User: The target is S-adenosylmethionine decarboxylase proenzyme from Alphaproteobacteria.

Target sequence: MKDATLFQLGIGLETGAQEEDTARGTHAPRDTDTDTDARDIFDADRDDHFIRRDGAVFAGTHLIIEVVDGHGLDDEARIQQAFRDCVDRCGATLLHIHTHKFSPQGVSGVAVLAESHISVHTWPEIGYGAFDVFMCGDAQPWRAVDVLRHAFSTADVRVKELRRGEDVVADAGIAA

Starting minibinder: SDFSPEAYQENFEEFAEALEALYEDFIAKLASNGDPNDEAFIEKALEDFADAFDELAEEFAERS

The predicted pose of the binder on its target:
Amino acid sequence: MKDATLFQLGIGLETGAQEEDTARGTHAPRDTDTDTDARDIFDADRDDHFIRRDGAVFAGTHLIIEVVDGHGLDDEARIQQAFRDCVDRCGATLLHIHTHKFSPQGVSGVAVLAESHISVHTWPEIGYGAFDVFMCGDAQPWRAVDVLRHAFSTADVRVKELRRGEDVVADAGIAA
Amino acid sequence: SDFSPEAYQENFEEFAEALEALYEDFIAKLASNGDPNDEAFIEKALEDFADAFDELAEEFAERS
């Protein structure tokens, strides 16, 4: 469950205007109005948004997560809920979820986030799901692993971490 | 047919790159309008994104 809801106070938002009758895509207020429109700039006000860990600096964390011996991998609603739970636990902001179901089975899906995305492809016939979790900034993508383990009822979840932008950031002279 | 781990991994990486580009185009489209009250525009942008994602997903599935 996303708890941006109480933040939706803000929906009622600024002055009680009832924008629902017209504003729609704003349930999530990506109201980038001030904060997010300048990706680069949101780093500059105090710190860049680069991640510093283990003596390295990089732009984002990319987890390739494989669910093995999973169940429910043909269930679009379960996959969509797993996306919501991942986003909530990882501390990212969800904008949209879309899934595409194949015949006779199999699902591809994407969760579009304010600064990143999560994708999935499943092969339910062999209990396999491949998730690709890319997140930047303060989000904690490693928290998605436990969510996926529970959502698809398996202990066999395999993770590979890739750091994005490390060489480019280092070449730009940004200190670790 | 014959499933090669290397071919699968290459196809997934190409999918991931294409999805990133699709995502960036989608975000840029939303930012270019700037009107969170323009429901028809947002719905159209979402439909276009979904259609492009479906096409990308079909291409990936066909290669895998």
């Amino acid at each position: 469950m996303k708890d941006a809801t109480l933040f939706q106070l803000g929906i009622g938002l600024e002055t009680g205007a009832q924008e629902e009758d017209t504003a729609r895509g704003t349930h999530a207020p990506r109201d980038t109005d001030t904060d997010t429109d300048a990706r680069d700039i949101f780093d500059a006000d105090r710190d860049d948004h680069f991640i510093r860990r283990d003596g390295a600096v990089f732009a984002g964390t990319h987890l390739i997560i494989e669910v093995v011996d999973g169940h429910g991998l043909d269930d679009e609603a379960r996959i969509q809920q797993a996306f919501r739970d991942c986003v909530d636990r990882c501390g990212a902001t969800l904008l949209h979820i879309h899934t595409h179901k194949f015949s006779p089975q199999g699902v591809s899906g994407v969760a579009v986030l304010a600064e990143s995305h999560i994708s999935v492809h499943t092969w339910p016939e062999i209990g396999y799901g491949a998730f690709d979790v890319f997140m930047c900034g303060d989000a904690q993508p490693w928290r998605a692993v436990d969510v996926l383990r529970h959502a698809f009822s398996t202990a066999d979840v395999r993770v590979k971490e890739l750091r994005r932008g490390e060489d480019v950031v280092a070449d730009a002279g940004i200190a670790a | 047919s014959d499933f090669s781990p290397e071919a699968y991994q290459e196809n997934f990486e190409e999918f991931a790159e294409a999805l990133e580009a699709l995502y960036e185009d989608f975000i840029a489209k939303l930012a270019s309008n700037g009107d969170p009250n323009d429901e028809a525009f947002i719905e159209k942008a979402l439909e276009d994104f979904a259609d492009a994602f479906d096409e990308l997903a079909e291409e990936f599935a066909e290669r895998s």

All structures and outcomes here are computed, and no experiment supports any statement about binding. What happens with Y23K and F49V in the binder?

Advisor: They bring a predicted loss. In the starting design, Tyr23 on helix 1 lies against the target's Val112, Ser116 and His117 and hydrogen-bonds to the backbone of Leu113, Ala114 and Ser116. Phe49 on helix 2 covers the target's Val110 and Val112. The variant cannot be placed reliably, perhaps because two aromatic supports go at once. The starting design remains the template, the best so far, on which each step builds.

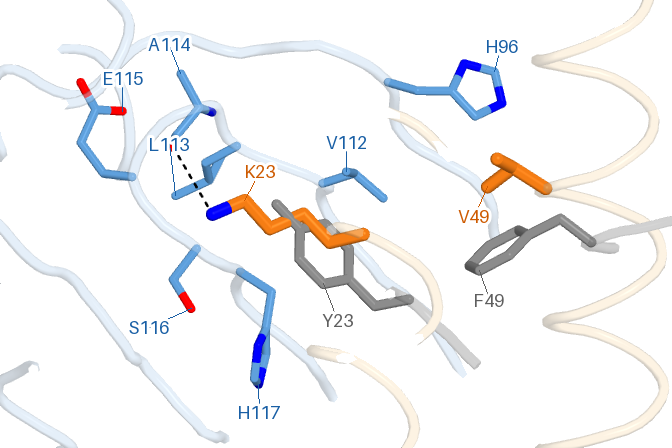
Y23K and F49V near target His96 and Val112 through His117, with old side chains gray, new ones orange and target residues blue. Dashes in these pictures mark polar contacts in a single prediction; the discussion ignores those that don't recur across predictions.

User: What does Y8L do?

Advisor: It gives a predicted gain and becomes the template. Leucine on helix 1 touches the target's Trp123 and Tyr128, as tyrosine did, but the binder shifts. Its Phe12 now reaches target Phe131, Ala16 meets Asp132, and Glu13 forms a salt bridge with Lys160. The smaller side chain may let the helix settle more closely.

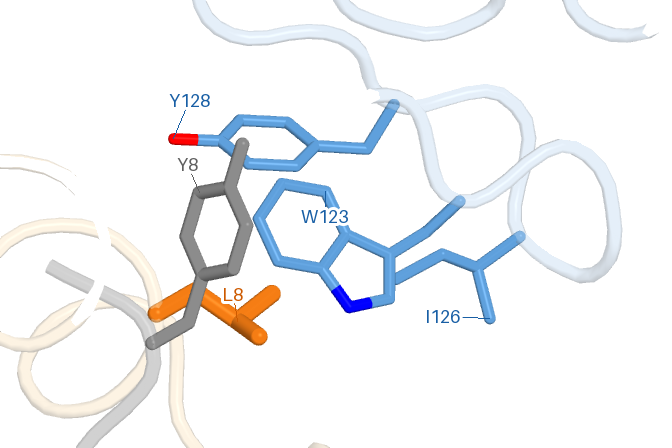
Y8L beside target Trp123, Ile126 and Tyr128, with the old binder overlaid on the new pose.

User: And L8Y with F12Y and A50I?

Advisor: The prediction is essentially unchanged, so the template stays. The restored Tyr8 adds target Ile126, Tyr12 adds hydrogen bonds to Ser119 and nearby backbone, and Ile50 reaches His96 as well as His98. However, the binder's Glu13 loses its salt bridge and Ala16 leaves target Asp132, which may cancel those additions.

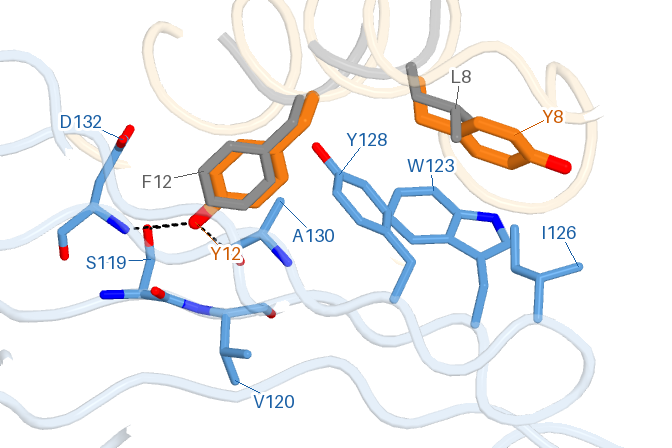
F12Y and L8Y among target Ser119, Val120, Trp123, Tyr128 and Asp132.

User: How does F49R fare?

Advisor: A large predicted loss follows, with no dependable pose. The binder's Phe49 rests on the target's Val110 and Val112, and this nonpolar patch offers nothing to offset an arginine's charge. As the only substitution, it shows how sensitive this position is.

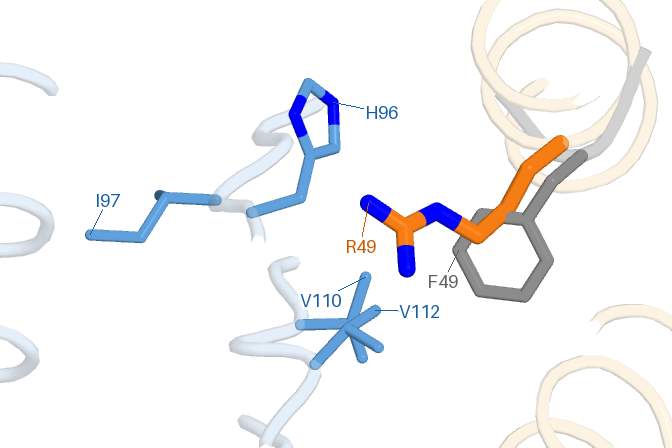
F49R near target His96, Ile97, Val110 and Val112, with the variant overlaid on the earlier pose.

User: What about F12E, Y23W and F26Y?

Advisor: This step is a predicted loss. The binder's Phe12 lies across the target's Val120, His121, Ala130, Phe131 and Asp132, whereas glutamate only brushes the area and brings negative charge near Asp132. Trp23 keeps the backbone hydrogen bonds but leaves target Val112, which Tyr26 now contacts more fully. Losing the ring at 12 is a plausible cause, though it is not isolated.

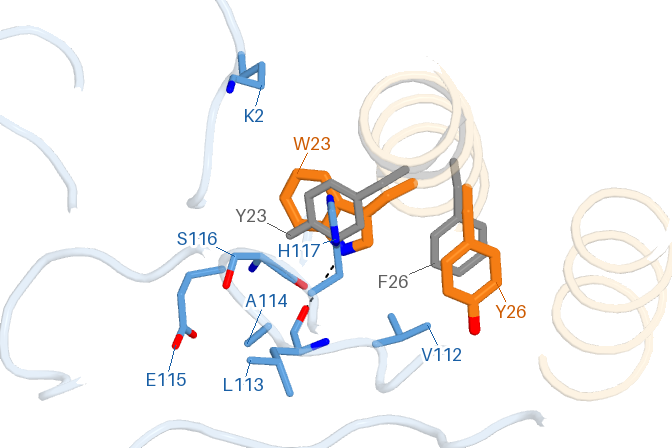
Y23W and F26Y beside target Val112 through His117.

User: Next come E13Y, A16I and A57Y.

Advisor: The predicted loss is large, and the model finds no convincing placement. Replacing the binder's Glu13 removes its charge pairing with target Lys160. Ala16 sits against target Asp132, and Ala57 grazes His100, Phe102 and Ser108. Bulkier residues may not fit in those spaces, but the three effects cannot be separated.

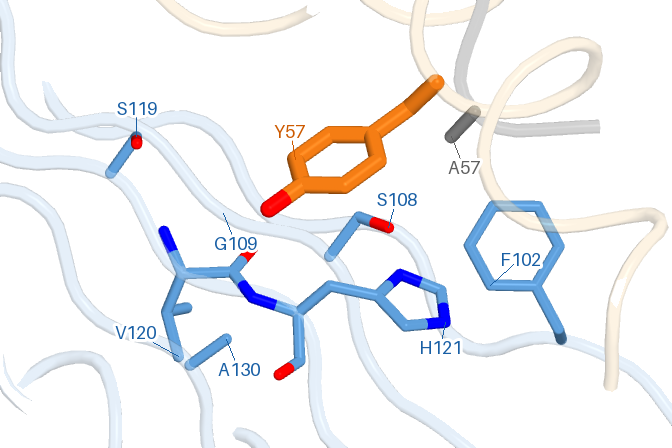
A57Y near target Phe102, Ser108, Gly109 and His121.

User: What comes of F12Y, L30Y and F49A?

Advisor: Together they produce a large predicted loss. Tyr12 again hydrogen-bonds to target Ser119, but Tyr30 lacks leucine's contact with target Leu9, and Ala49 no longer reaches Val110 or Val112. Since F12Y also appeared in a neutral step, suspicion falls on the other two, particularly the missing ring at 49.

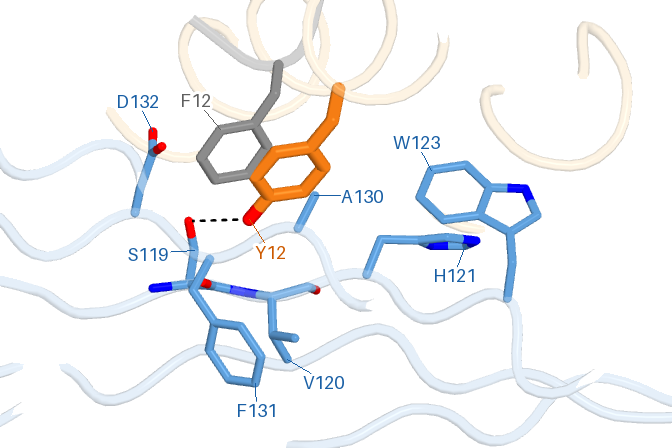
F12Y among target Ser119, Val120, His121, Ala130 and Asp132.

User: And F53I alone?

Advisor: It causes a large predicted loss and leaves the pose uncertain. The binder's Phe53 spreads from helix 2 over the target's His98, Ser108, Gly109 and Val110. Isoleucine is also hydrophobic, but its shorter, branched shape probably cannot cover a strand surface that glycine leaves open to a flat ring.

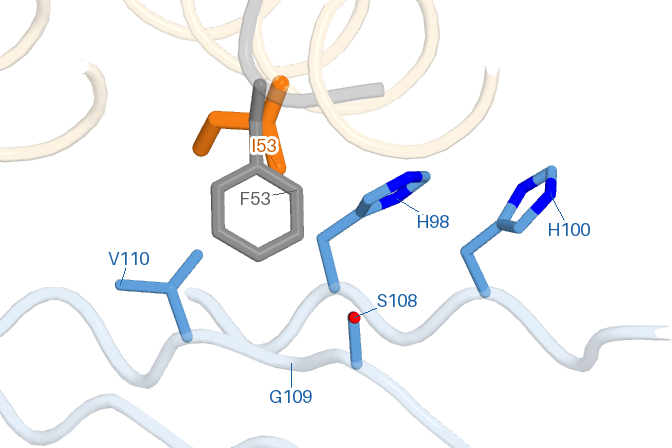
F53I beside target His98, His100, Ser108, Gly109 and Val110.

User: How do D54N and E58K compare with the template?

Advisor: They amount to a predicted loss. Both original helix 2 acids hydrogen-bond to the target's His100. Asn54 keeps the bond to His98 and Lys58 still touches Phe102, but neither bonds to His100. The binder also shifts, breaking the salt bridge from its Glu20 to target Arg164. These histidines may prefer acidic partners.

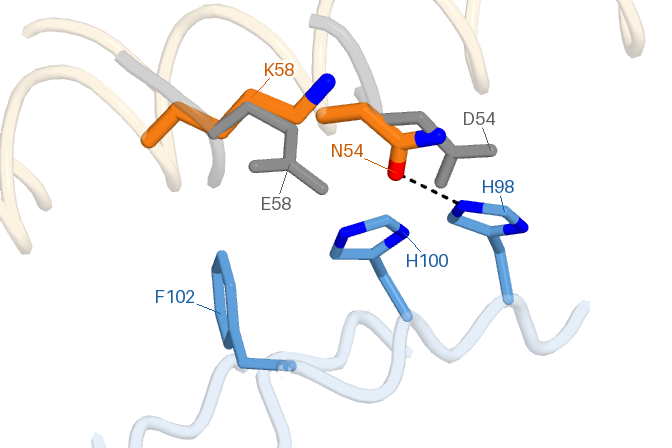
D54N and E58K facing target His98, His100 and Phe102.

User: What is the effect of A31E and A57S?

Advisor: A predicted gain makes this the new template. Where alanine only grazed the target, Ser57 uses a small hydroxyl to hydrogen-bond to Ser108. Glu31 just brushes target Leu9, much as alanine brushed Leu13. In the shifted pose, the binder's Glu17 pairs with target Arg164, while Asp54 loses its bond to His100. Neither substitution can take sole credit.

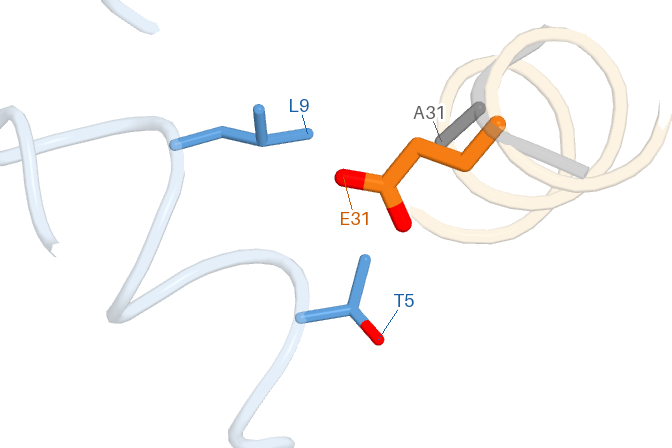
A31E near target Thr5 and Leu9, with the old binder overlaid on the new pose.

User: What about A16L with I27M?

Advisor: The pair shows a predicted loss. Leu16 touches target Asp132 as alanine did, and Met27 finds target Leu95 where isoleucine had no lasting contact. Elsewhere, the binder's Leu8, Phe12 and Glu13 lose target Tyr128, Phe131 and Ile64, respectively. Extra bulk at 16 may be displacing helix 1.

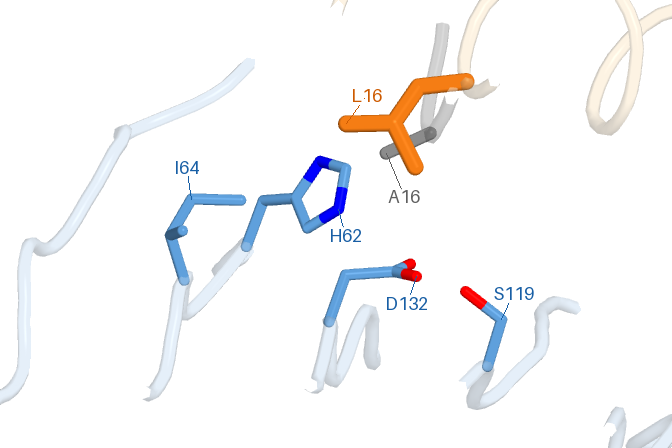
A16L near target His62, Ile64, Ser119 and Asp132.

User: And Q9R, A28Q and D54E?

Advisor: There is no appreciable predicted change, and none is kept. Arg9 turns glutamine's glancing contact into a salt bridge with target Glu66, but also sits near the positive Lys160, which may offset the benefit. Binder position 28 makes no consistent target contact either way, and Glu54 reproduces aspartate's contacts with target His98 and His100.

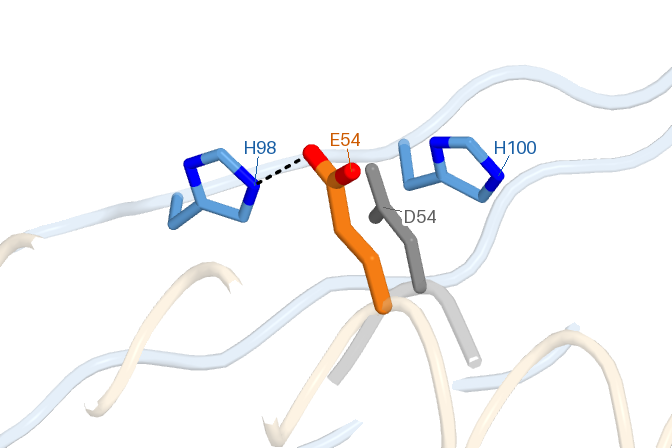
D54E beside target His98 and His100.

User: What if Q9R comes with A50I and S64Q?

Advisor: That yields a predicted gain, and all three enter the template. Arg9 pairs with target Glu66 and lies against Ile64, still near Lys160. Ile50 extends alanine's contact with target His98 to His96, and the terminal Gln64 rests on Trp123, which serine only skimmed. The added coverage may outweigh lost contacts, including the binder's Glu17 salt bridge and Ser57 hydrogen bond. Q9R and A50I each appeared in neutral steps, but that does not prove S64Q responsible.

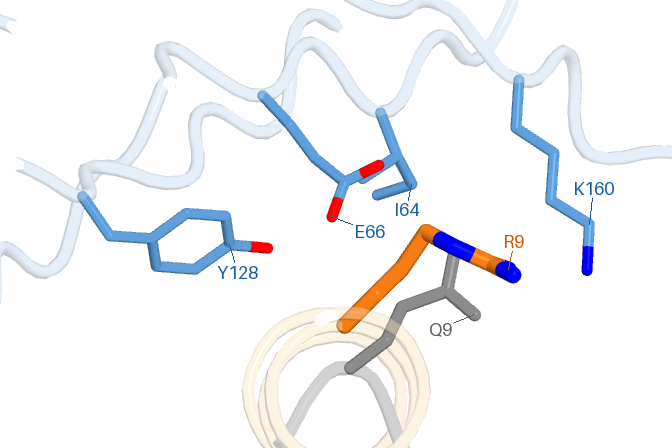
Q9R among target Ile64, Glu66, Tyr128 and Lys160.

User: What does A16L do by itself?

Advisor: Alone, it is a predicted loss. Leucine still contacts only the target's Asp132, and the pose moves. The binder's Glu20 leaves target His117 and pairs with Arg164, while Ser57 regains its bond to Ser108. The contacts do not clearly explain the outcome, but alanine probably fits this spot better.

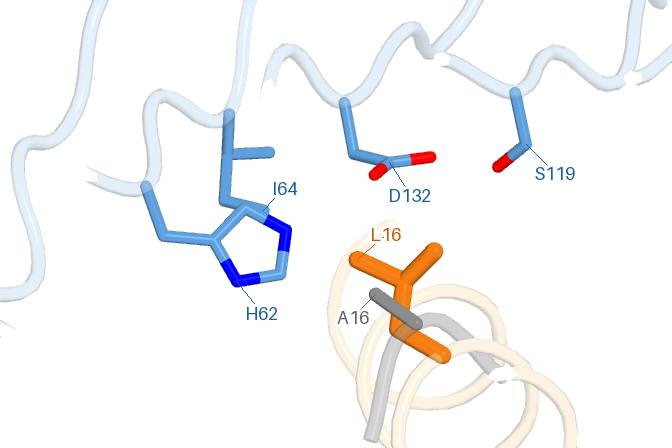
A16L beside target His62, Ile64, Ser119 and Asp132.

User: And I27M by itself?

Advisor: The prediction stays about level, so isoleucine remains. In this template the binder's Ile27 leans on target Ile41, whereas methionine only brushes Leu6 and Ala114, and Arg9 picks up a contact with target Lys160. This tolerance suggests that A16L drove the loss when the two were paired.

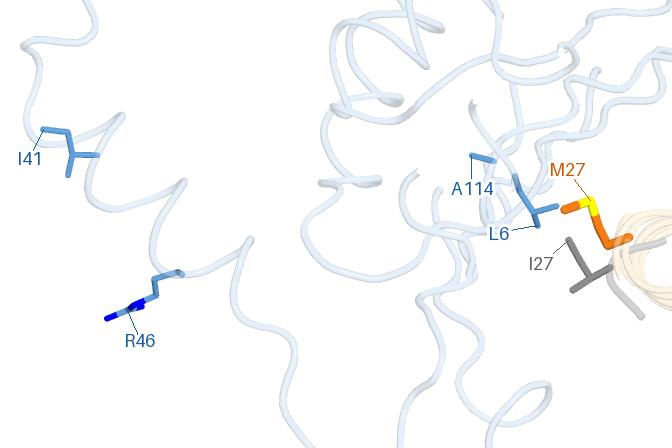
I27M near target Leu6, Ile41, Arg46 and Ala114.

User: How about Y23M, I27M and D54E?

Advisor: They register a predicted loss. The binder's Tyr23 lies along target Glu115 and Ser116 and hydrogen-bonds to the latter's backbone. Methionine contacts Val112 and His117 instead, without that bond. Met27 has only light contacts, and Glu54 keeps its bond to target His98. Because those two substitutions appeared in neutral steps, Y23M is the likeliest cause.

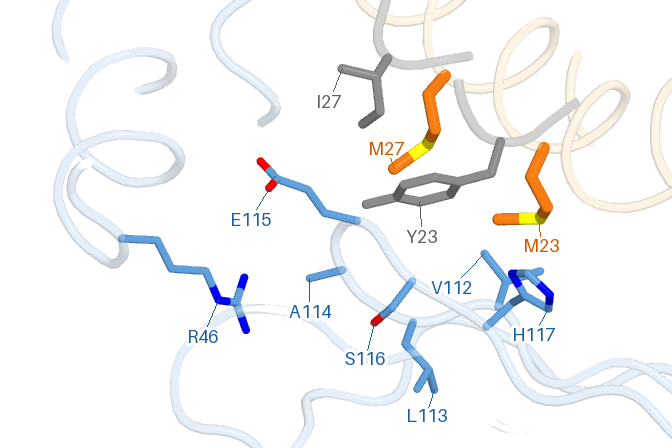
Y23M and I27M near target Arg46 and Val112 through His117.

User: What happens when A16L joins D54E?

Advisor: The result is a large predicted loss. Leu16 stays against target Asp132, and Glu54 keeps aspartate's contacts with His98 and His100. As the pose shifts, the binder's Phe12 loses target Ile64, and Glu20 trades His117 for Arg164. This fits the earlier cost of A16L, though the contacts do not explain why the loss is greater.

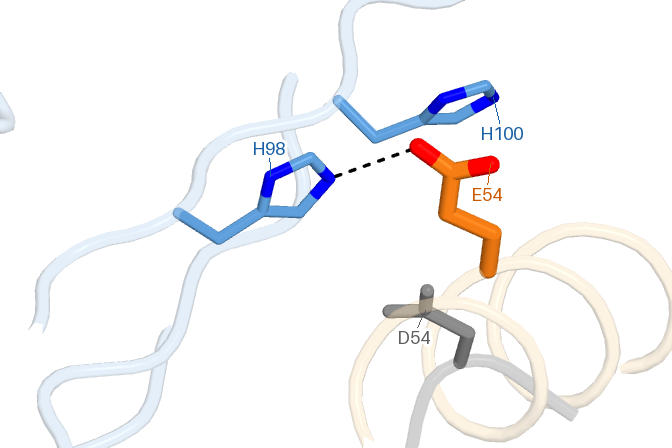
D54E next to target His98 and His100.

User: What about F12M, E39P and E47Q?

Advisor: This combination suffers a large predicted loss. Met12 keeps much of phenylalanine's patch and adds target Ser119, but gives up Ile64 and His121. Binder positions 39 and 47 have no stable target contacts before or after, although proline could disturb helix 2. Either the lost ring or an altered fold could be responsible.

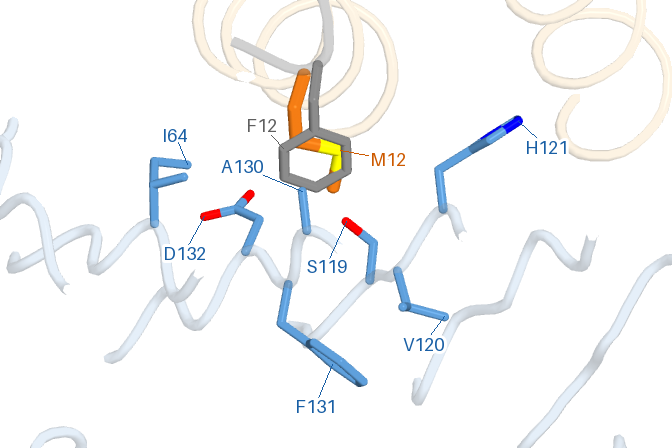
F12M among target Ile64, Ser119, His121, Ala130, Phe131 and Asp132.

User: Which design is best overall, and what does this target want?

Advisor: The best carries Y8L, Q9R, A31E, A50I, A57S and S64Q. It is a large predicted gain over the start, with a confidently modelled interface.

Final sequence: SDFSPEALRENFEEFAEALEALYEDFIAKLESNGDPNDEAFIEKALEDFIDAFDELSEEFAERQ

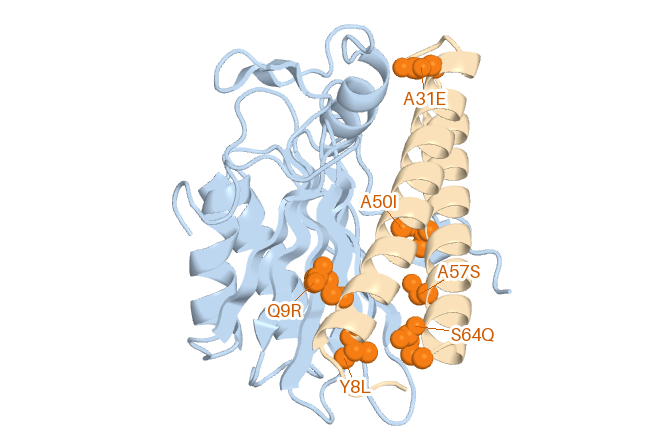
The whole final complex, with the target pale blue, the binder pale orange and side chains that differ from the start as orange spheres.

The predictions favor aromatic rings at four binder positions: Phe49 on target Val110 and Val112, Phe53 over His98 and Ser108 through Val110, Phe12 on the patch around His121 and Phe131, and Tyr23 bonding to the Ser116 backbone. Single substitutions support 49 and 53, while the evidence for 12 and 23 comes from combined steps.

Around these, they favor leucine at binder position 8 against target Trp123 and Tyr128, alanine at 16, a small residue at 57, and acids at 54 and 58 facing target His98 and His100. In the best design, the binder's Arg9, Glu13 and Glu31 form salt bridges with target Glu66, Lys160 and Arg46, respectively, while Ile50 and Gln64 add packing, though their separate contributions are unknown. The predictions argue against bulk at binder position 16, charge or small side chains at 49, and trading the aromatic rings for aliphatic side chains, even hydrophobic ones.